The binder covers a largely strand-built face of an S4 domain-containing protein from Aneurinibacillus thermoaerophilus, together with the end of a nearby helix and the C-terminal tail. The strands expose hydrophobic side chains among lysines, and the tail is basic.

Target sequence: MNILAVLTQTGMCPTHGEARRMVFQGAVKVDKELTNNPDLRLQDGIYEVSVGIKKNCILKICGGQLASFFPRKAGR

The starting antibody Fv: VH: EVQLQQSGAELVKPGSSVKISCKTSGDTSTDYSINWVKQSHGKSLEWIGNIWPDDGDTRYNQKFKGKATLTVDKSSSTAYIQLNSLTSEDSAVYYCARVGVEPDKSDLIPKEYWGQGTTLTVSS VL: DIVMTQSPASLSASVGDTVTITCRASEFIAFNVTWYQQKQGGSPQLLVYAANKLGDAVPSRFSGSGSGTQFSLKINRLQPEDFGTYYCQHDNWSGSAFGGGTKLEIK

Backbone model:
């Protein structure tokens, strides 16, 4: 599942444009690792995803789609 | 087995303050929040806010800012809600709920545990 | 703040009926909606999470649906133990809110 779709379908970013901007700015982490690749695809599994310092969630991808997510505080 | 035990019923006068406790037992996880919920007699549930016990970080419903203060004592695994400047509109049952997920490589299932509720009556 | 508008407020039904309860969010909330059942004298219990996922040991006659701003809980072949009050709840980084509740009573 593409990272921009993850960010918009969770509501962490309101638009694909904002999601792309946040990735480019180094504001997006997957499992605490920065990503600057807006074409990143996540395989099926469980991930921690964050945007900036305020938005964090734990989520599940199943069958290439977002199956569930749970908002969490930013891990700092 | 996780259990949440709340402090007992409170009968208080208008203008006073009260502090309700929620003790968690049997939980070894650190990745959860304690949520507080108000239920007035015969009415719906209202989310007051939550607190993460690991660092004491909080979120509040705007309606309850200034009314409610959430704290935690990590050493005793006890969360608290303090309600100030009480009026008859604060009379309700107050629940605490432990909310979290236990991640597994193959599954992500929410785990929720609720206290028994604490009845607060604000009356002369 | 996000408001969850739940309908109907009360509903009378017979054992064996199919019933549907709805919730509408005042703004986009994706699909992070939880449905609860509360029986008289008890605490709320989780039925559905992520709009359409059944909680542990929840009977398959319960189903949830929806995304964005509109969500539904459906109960097929209503059983005597299903009578009580049902609530929807959203949660996100800004906070959380419950719907007004639906009291499901035996006809």
């Amino acid at each position: 599942m593409n990272i921009l779709a993850v960010l918009t379908q969770t509501g962490m970013c309101p638009t694909h444009g904002e999601a792309r901007r946040m990735v480019f700015q180094g504001a997006v982490k997957v499992d605490k690792e920065l990503t600057n690749n807006p074409d990143l695809r996540l395989q099926d599994g469980i991930y921690e995803v964050s945007v900036g310092i305020k938005k964090n969630c734990i989520l599940k991808i199943c069958g290439g789609q977002l199956a569930s997510f749970f908002p969490r505080k930013a891990g700092r | 087995e996780v259990q949440l035990q709340q402090s007992g019923a409170e009968l208080v006068k208008p203008g006073s303050s009260v502090k309700i406790s929620c003790k968690t037992s049997g939980d070894t996880s650190t990745d959860y929040s304690i949520n507080w919920v108000k239920q007035s007699h015969g009415k719906s549930l209202e989310w007051i806010g939550n607190i993460w016990p690991d660092d004491g970080d909080t979120r509040y419903n705007q309606k309850f800012k200034g009314k409610a203060t959430l704290t935690v004592d990590k050493s005793s695994s006890t969360a608290y809600i303090q309600l100030n400047s009480l009026t008859s509109e604060d009379s309700a049952v107050y629940y605490c709920a432990r909310v979290g997920v236990e991640p597994d490589k193959s599954d992500l299932i929410p785990k929720e545990y609720w206290g028994q509720g604490t009845t607060l009556t604000v009356s002369s | 703040d996000i408001v969850m508008t739940q309908s109907p407020a009360s509903l009378s039904a017979s054992v064996g009926d199919t019933v549907t309860i709805t919730c509408r969010a005042s703004e986009f909330i994706a699909f992070n909606v939880t449905w609860y059942q509360q029986k008289q004298g008890g605490s709320p219990q989780l039925l559905v999470y992520a709009a359409n996922k059944l909680g542990d040991a929840v009977p398959s006659r319960f189903s949830g649906s929806g995304s964005g701003t509109q969500f539904s809980l459906k109960i097929n072949r209503l059983q005597p133990e299903d009578f009580g009050t049902y609530y929807c709840q959203h949660d996100n980084w800004s906070g959380s809110a419950f719907g007004g509740g639906t009291k499901l009573e035996i006809k």

All structures and outcomes here are computed by structure prediction, and none is measured in an assay. Binder residues are tagged HC (heavy chain) or LC (light chain), and untagged residues belong to the target. Numbering runs sequentially along each chain, not by an antibody scheme. Each design is built on and compared with the baseline, the best design up to that point.

## Design 1

Predicted binding after HC W52E, D104Y and D107Q is weaker. In CDR-H3, HC Asp107 forms a salt bridge with Lys60, which neutral glutamine only grazes. HC Tyr104 finds no steady partner, and HC Pro103 leaves Ile58. In CDR-H2, HC Glu52 lies against Lys73 as the tryptophan did. The lost charge pair is a plausible cause, though not an isolated one.

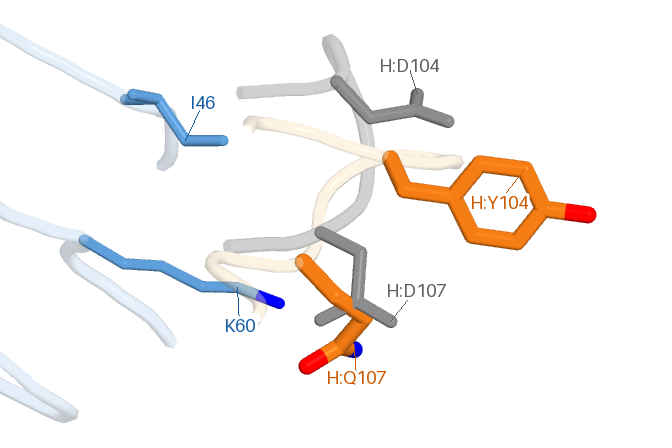
HC D107Q and D104Y near Ile46 and Lys60, with old side chains gray, new ones orange and target residues blue. The close-ups each come from a single predicted structure, whose polar contacts are dashed; some don't hold up in repeat predictions, and the text doesn't count them.

## Design 2

Taken together, HC V99I, LC N32S and LC W93G appear to disfavor binding strongly in the prediction. The complex cannot be placed with confidence, so only the old contacts can be read. HC Val99 has no steady ones, and LC Asn32 rests on Phe69. LC Trp93, in CDR-L3, covers Met12, Lys55, Asn56 and Pro71 and hydrogen-bonds to the Asn56 backbone. Glycine offers none of that surface, making it the leading suspect.

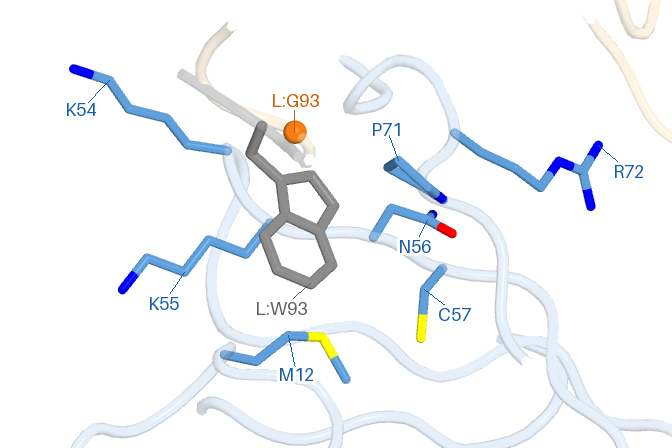
LC W93G with Met12, Lys55, Asn56, Pro71 and neighboring target residues.

## Design 3

The LC N32W and A50Q variant is predicted to lose affinity. LC Trp32 extends a CDR-L1 contact with Phe69 to Thr10, Phe70 and Pro71, and hydrogen-bonds to the Thr10 backbone. In CDR-L2, LC Gln50 trades contact with Ser68 for both phenylalanines and a hydrogen bond to the Phe69 backbone. However, LC Phe31 loses Leu66 and Ala67, and LC Ala30 loses Phe69. The bulkier side chains may displace their neighbors.

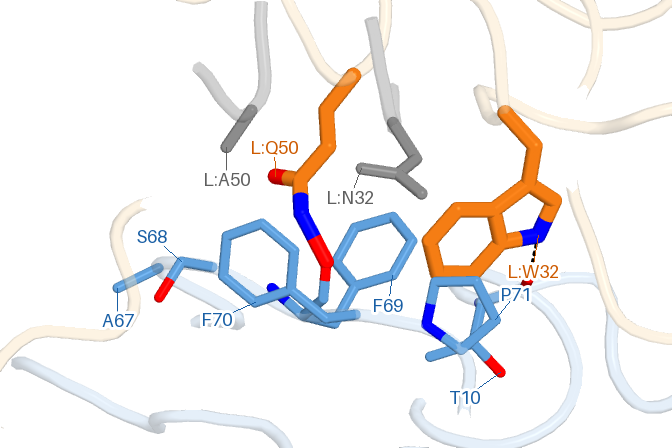
LC N32W and A50Q beside Thr10 and the stretch from Ala67 to Pro71.

## Design 4

Modelled binding after LC F31R and W93L is weaker. LC Phe31 lies along the strand from Leu66 to Phe69, whereas arginine merely brushes Gln65 and Leu66, suggesting a poor match for this uncharged stretch. LC Leu93 keeps Met12, Asn56 and Pro71 and adds others, but gives up Lys55 and swaps the Asn56 hydrogen bond for a backbone one with Thr10. Framework LC Tyr49 also leaves Phe70.

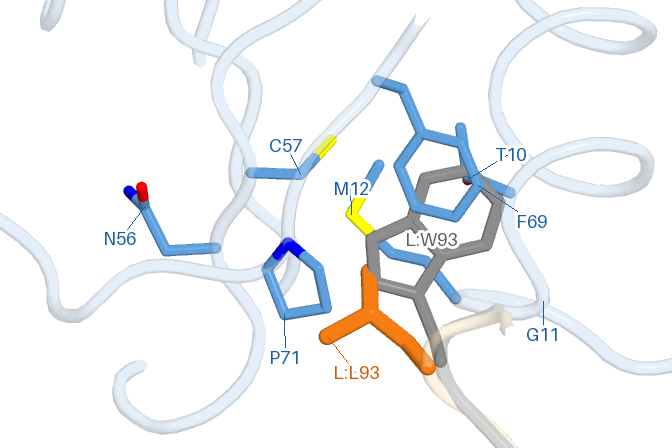
LC W93L near Thr10, Met12, Asn56 and Pro71, with the old binder overlaid on the new pose.

## Design 5

As a pair, HC V99T and LC F28T appear to favor binding in the model. LC Phe28, in CDR-L1, only skims Thr8 and Gly11, and neither new threonine touches the target steadily. The contacts do not explain the gain. Both mutations enter the baseline.

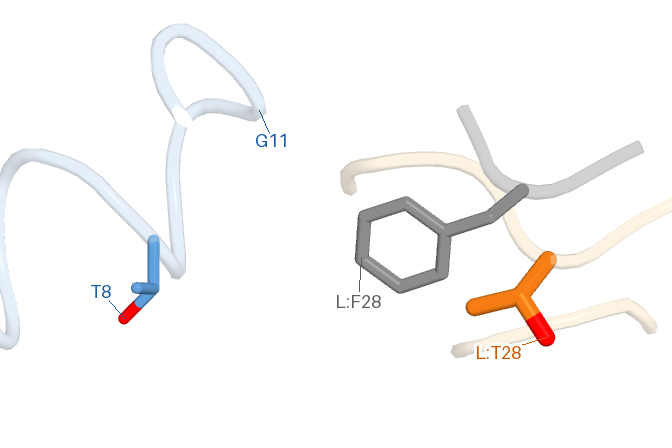
LC F28T near Thr8 and Gly11.

## Design 6

The LC T28F and K53R variant is expected to lose affinity. The restored LC Phe28 makes no steady contact. LC Arg53, in CDR-L2, keeps the lysine's contact with Ala67 but sits close to Lys60. Repulsion between these positive charges may contribute, as may undoing part of design 5.

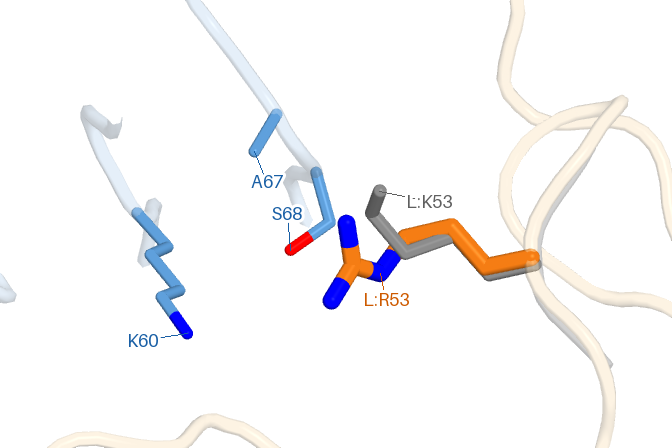
LC K53R beside Lys60, Ala67 and Ser68.

## Design 7

Computed binding after HC P110L and LC F31Y is weaker. HC Leu110, in CDR-H3, meets Phe70 just as proline does. LC Tyr31 adds a hydroxyl and hydrogen-bonds to Gln65, keeping Leu66 and Ala67 but releasing Ser68 and Phe69. HC Leu108 also loses Lys60, and LC Lys53 leaves Ala67 and sits near Lys60. The new bond apparently does not offset these shifts.

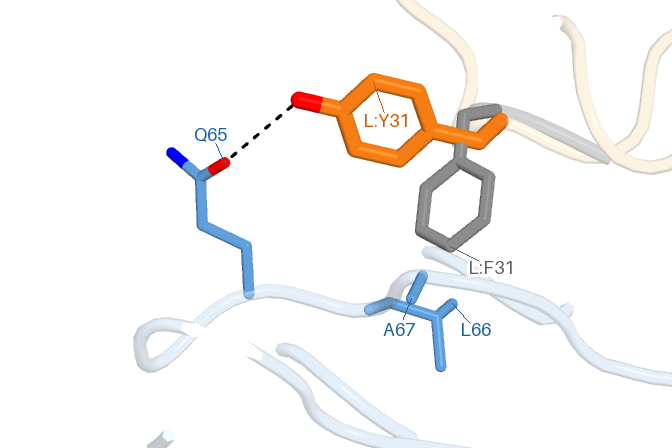
LC F31Y with Gln65, Leu66 and Ala67, the old binder overlaid on the new pose.

## Design 8

In combination, HC P110L, LC T28F and LC D91E appear to disfavor modelled binding. HC Leu110 retains Phe70, LC Phe28 now rests on Gln9, and LC Glu91 in CDR-L3 skims Pro71 as aspartate does. HC Leu108 again loses Lys60, while CDR-L2 lets go of Ala67 and Ser68. Those losses may outweigh the added contact at the helix.

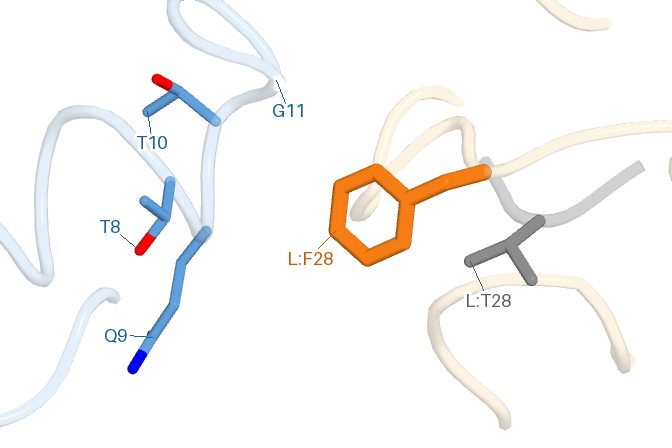
LC T28F beside Thr8, Gln9, Thr10 and Gly11.

## Design 9

The variant with HC D55W, LC F31Y and LC D91E is predicted to gain affinity. In CDR-H2, HC Trp55 gives up aspartate's salt bridge with Lys73 and lies against Arg76, a pairing that suits a broad aromatic ring. LC Tyr31 keeps Ala67 and forms a backbone-to-backbone hydrogen bond with Leu66, although its CDR-L1 neighbors lose contact with Thr10 and Phe69. The longer LC Glu91 reaches Pro71, as do HC Trp52 and HC Arg59, and HC Trp52 also gains Arg72.

A fuller grip on the tail may explain the gain. Both LC mutations appear earlier in less favorable designs, which points toward HC D55W without isolating it. All three join the baseline.

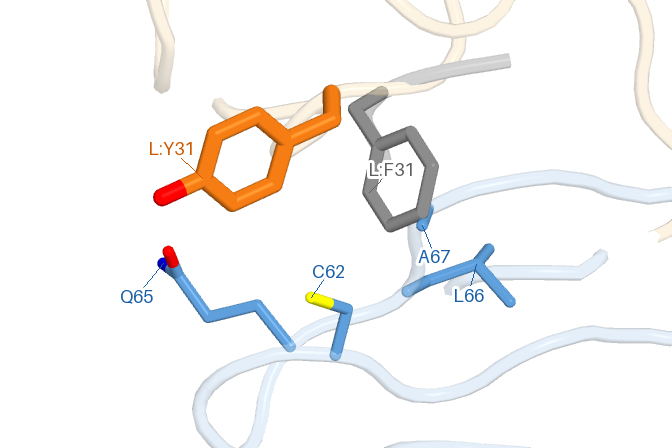
LC F31Y near Gln65, Leu66 and Ala67, with the old binder overlaid on the new pose.

## Design 10

Predicted binding after HC D31E and LC W93Q is much weaker. HC Glu31, in CDR-H1, preserves the salt bridge with Arg72 and adds a hydrogen bond to the Lys73 backbone. LC Gln93 keeps most of the tryptophan's contacts, including a backbone bond with Thr10, but loses Pro71 and Arg72. A slim polar side chain probably cannot stand in for the large ring.

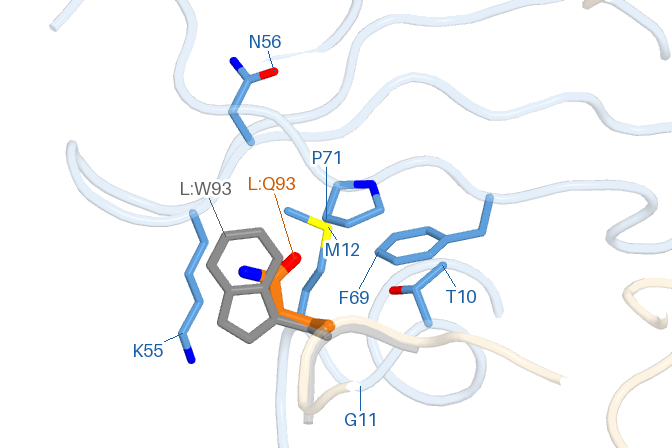
LC W93Q among Thr10, Met12, Lys55, Phe69 and Pro71.

## Design 11

Taken together, HC L108F, LC A50E and LC E91I appear to disfavor binding strongly in the model. HC Leu108, in CDR-H3, sits on Ile46, Ile58, Leu59 and Lys60, and phenylalanine holds only the isoleucines. LC Ile91 loses Pro71, and CDR-H2 loses its hold on Arg76. LC Glu50 gains a salt bridge with Lys60 and a hydrogen bond to Ser68, which apparently cannot make up for the rest.

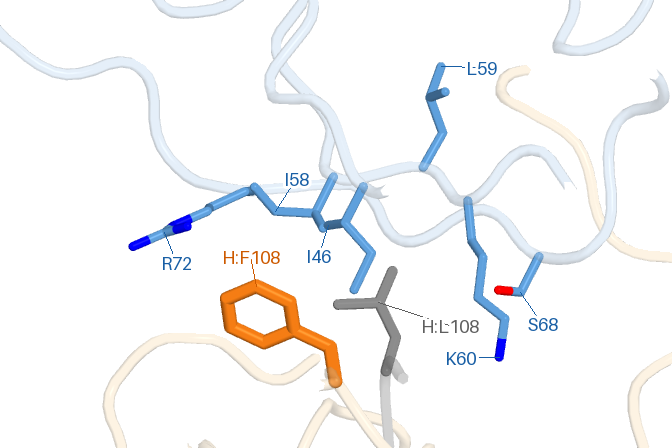
HC L108F with Ile46, Ile58, Leu59 and Lys60.

## Design 12

The HC D31G and D107Y variant is expected to lose a great deal of affinity. Each mutation removes a salt bridge: HC Gly31 has no side chain to offer Arg72, and HC Tyr107 only brushes Ile46 and Lys60. HC Asp57 picks up a bridge with Lys73, but this does not seem to replace them.

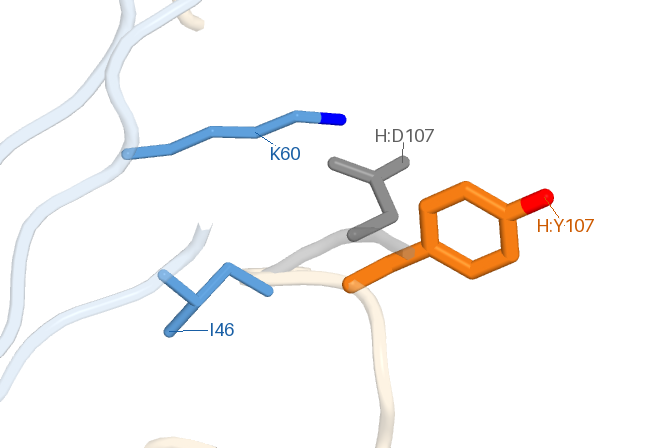
HC D107Y beside Ile46 and Lys60.

## Design 13

Computed binding after HC G100K and V101I is about the same. In CDR-H3, HC Ile101 keeps valine's hydrophobic contact with Phe70. HC Gly100 hardly touches that ring, and lysine makes no steady contact, so little changes at the interface. Neither mutation is carried forward.

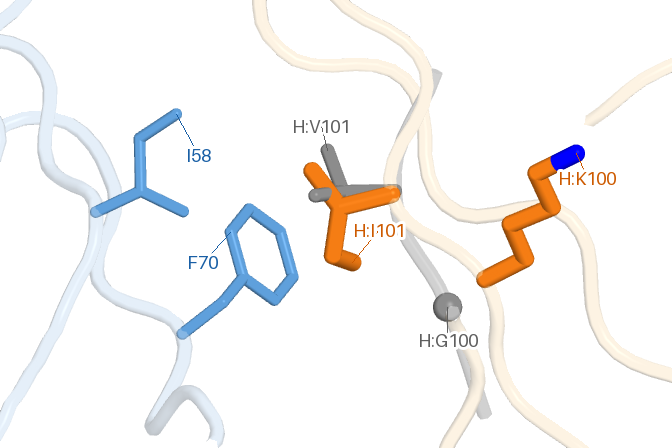
HC V101I and G100K near Ile58 and Phe70.

## Design 14

As a pair, HC R59A and LC S94L appear to disfavor binding sharply in the prediction. Alanine loses the CDR-H2 arginine's contact with Pro71, and nearby HC Asp57 loses its salt bridge with Arg76. LC Leu94, in CDR-L3, just grazes Gly11, where serine has no steady contact. The long arginine may help seat CDR-H2 against the tail, though the leucine could carry its own cost.

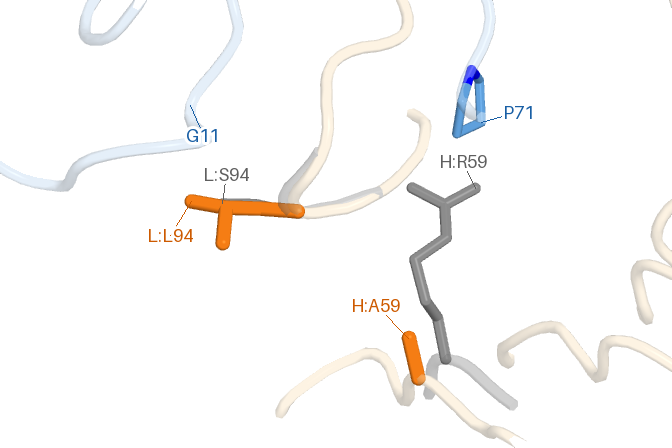
HC R59A and LC S94L with Pro71 and Gly11.

## Design 15

The variant with HC L108F, LC Y31H and LC N32G is predicted to lose affinity. This time HC Phe108 spreads from Ile46, Ile58 and Leu59 to Ser68, Phe69 and Phe70, though it again misses Lys60. LC His31 lies along the strand without the backbone bond to Leu66, and LC Gly32 loses asparagine's light contacts. HC Trp52 leaves Pro71, and HC Asp57 switches from Arg76 to Lys73. Broader aromatic packing seems not to repay these changes.

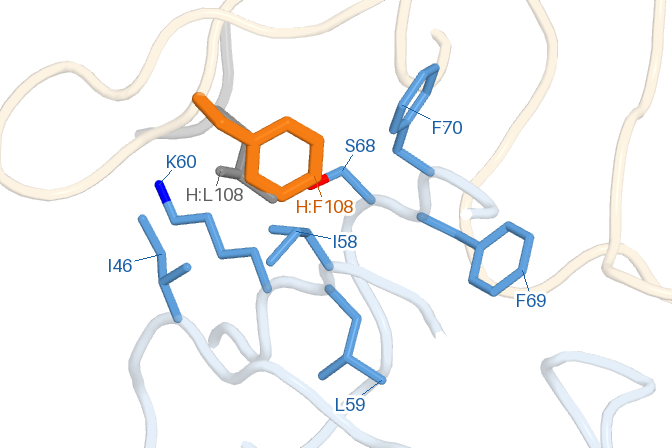
HC L108F among Ile46, Ile58, Lys60, Phe69 and Phe70.

## Design 16

Modelled binding after HC D57S, HC G100D and LC A30M is much weaker. HC Ser57, short and neutral, loses both the Arg76 salt bridge and contact with Lys73. HC Asp100 finds no partner. In CDR-L1, LC Ala30 fits against Gln65 and Leu66, while the larger methionine only skims Gln65. Lost charge pairing and a poorer fit may both contribute.

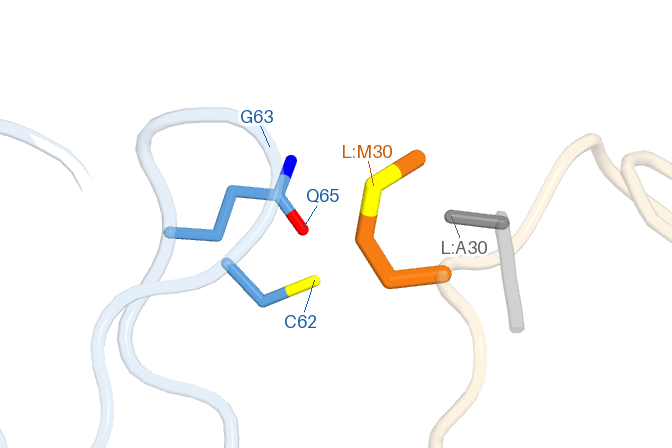
LC A30M near Cys62, Gly63 and Gln65, with the old binder overlaid on the new pose.

## Design 17

Together, HC D107G and LC N92S appear to disfavor modelled binding strongly. Glycine removes the Lys60 salt bridge, and the shorter LC Ser92 in CDR-L3 loosens asparagine's contact with Thr10. Glutamine, tyrosine and glycine at HC 107 all accompany predicted losses, suggesting that the charge matters, although none is tested alone.

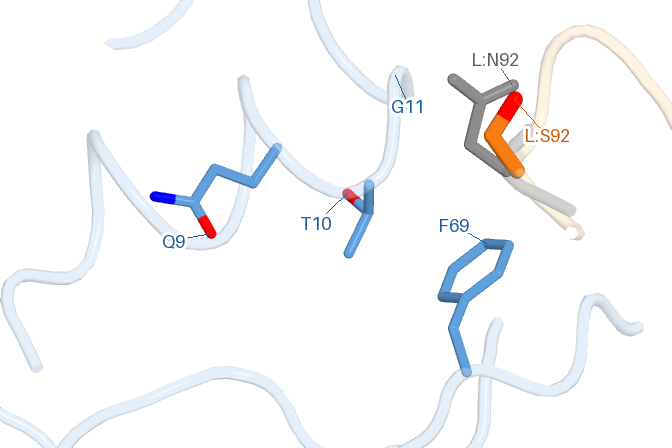
LC N92S beside Gln9, Thr10, Gly11 and Phe69.

## Design 18

The HC P110L and LC T28F variant is predicted to gain affinity. In this baseline, HC Pro110 and LC Thr28 have no steady contacts, whereas leucine reaches Phe70 and phenylalanine rests on Gln9. HC Val101 and HC Pro103 gain Ile58, and LC Asn32 hydrogen-bonds to the Phe69 backbone, while LC Tyr31 loses its bond with Leu66.

Both mutations are kept. They also appear in design 8, which lacks only HC D55W and LC F31Y, so their value seems to depend on the surrounding residues. Here leucine supplies a missing contact, whereas there it replaces an existing one.

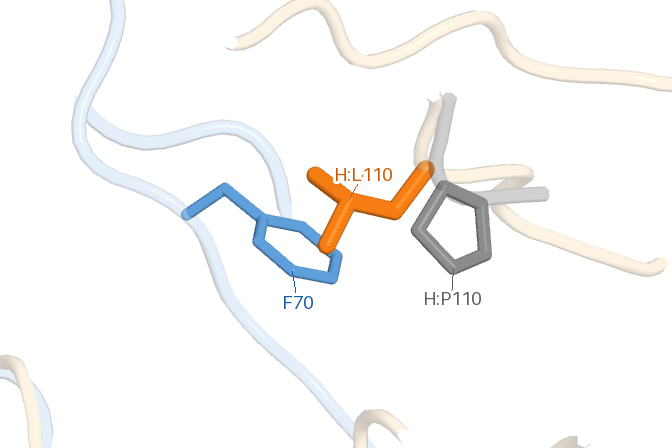
HC P110L beside Phe70.

## What the predictions favor

Design 18 is the best overall, with a confidently modelled interface and far stronger predicted binding than the start. It carries HC D55W, V99T and P110L and LC F31Y and D91E, with LC 28 back at phenylalanine.

Final sequence: VH: EVQLQQSGAELVKPGSSVKISCKTSGDTSTDYSINWVKQSHGKSLEWIGNIWPDWGDTRYNQKFKGKATLTVDKSSSTAYIQLNSLTSEDSAVYYCARTGVEPDKSDLILKEYWGQGTTLTVSS VL: DIVMTQSPASLSASVGDTVTITCRASEFIAYNVTWYQQKQGGSPQLLVYAANKLGDAVPSRFSGSGSGTQFSLKINRLQPEDFGTYYCQHENWSGSAFGGGTKLEIK

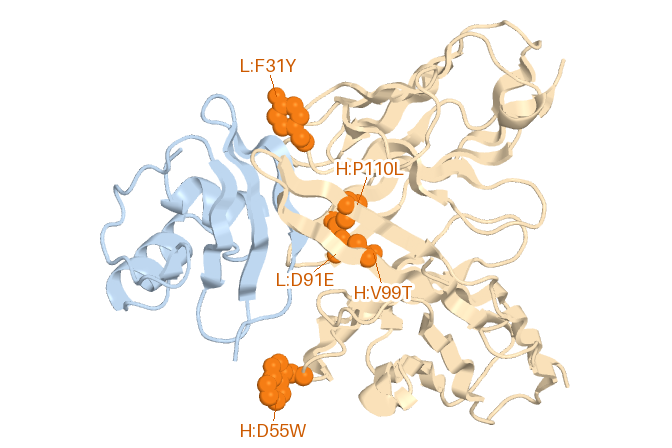
The whole final complex, with the target pale blue, the binder pale orange and side chains that differ from the start as orange spheres.

Mutations are always tested in groups, so preferences at single positions are inferences. The predictions favor aliphatic side chains over the target's strands: HC Leu108 across Ile46, Ile58, Leu59, Lys60 and Phe70, supported on Phe70 by HC Leu110 and by valine or isoleucine at HC 101. They favor acids facing the basic residues, with HC Asp107 at Lys60, HC Asp31 at Arg72, HC Asp54 at Lys73 and HC Asp57 at Arg76.

Large rings suit the tail and adjoining loops: HC Trp52 along Pro71 to Lys73, HC Trp55 on Arg76, and LC Trp93 across Met12, Lys55, Asn56 and Pro71. The long HC Arg59 and LC Glu91 also meet Pro71, and LC Tyr31 holds Gln65 and Ala67.

The predictions argue against neutralizing HC 31, 57 or 107, shrinking LC Trp93 or HC Arg59, and putting phenylalanine at HC 108. Added bulk at LC 30, 32 or 50 and arginine at LC 31 or 53 also accompany predicted losses. New contacts seem to help most when the salt bridge at Lys60 and the grip on the tail stay in place.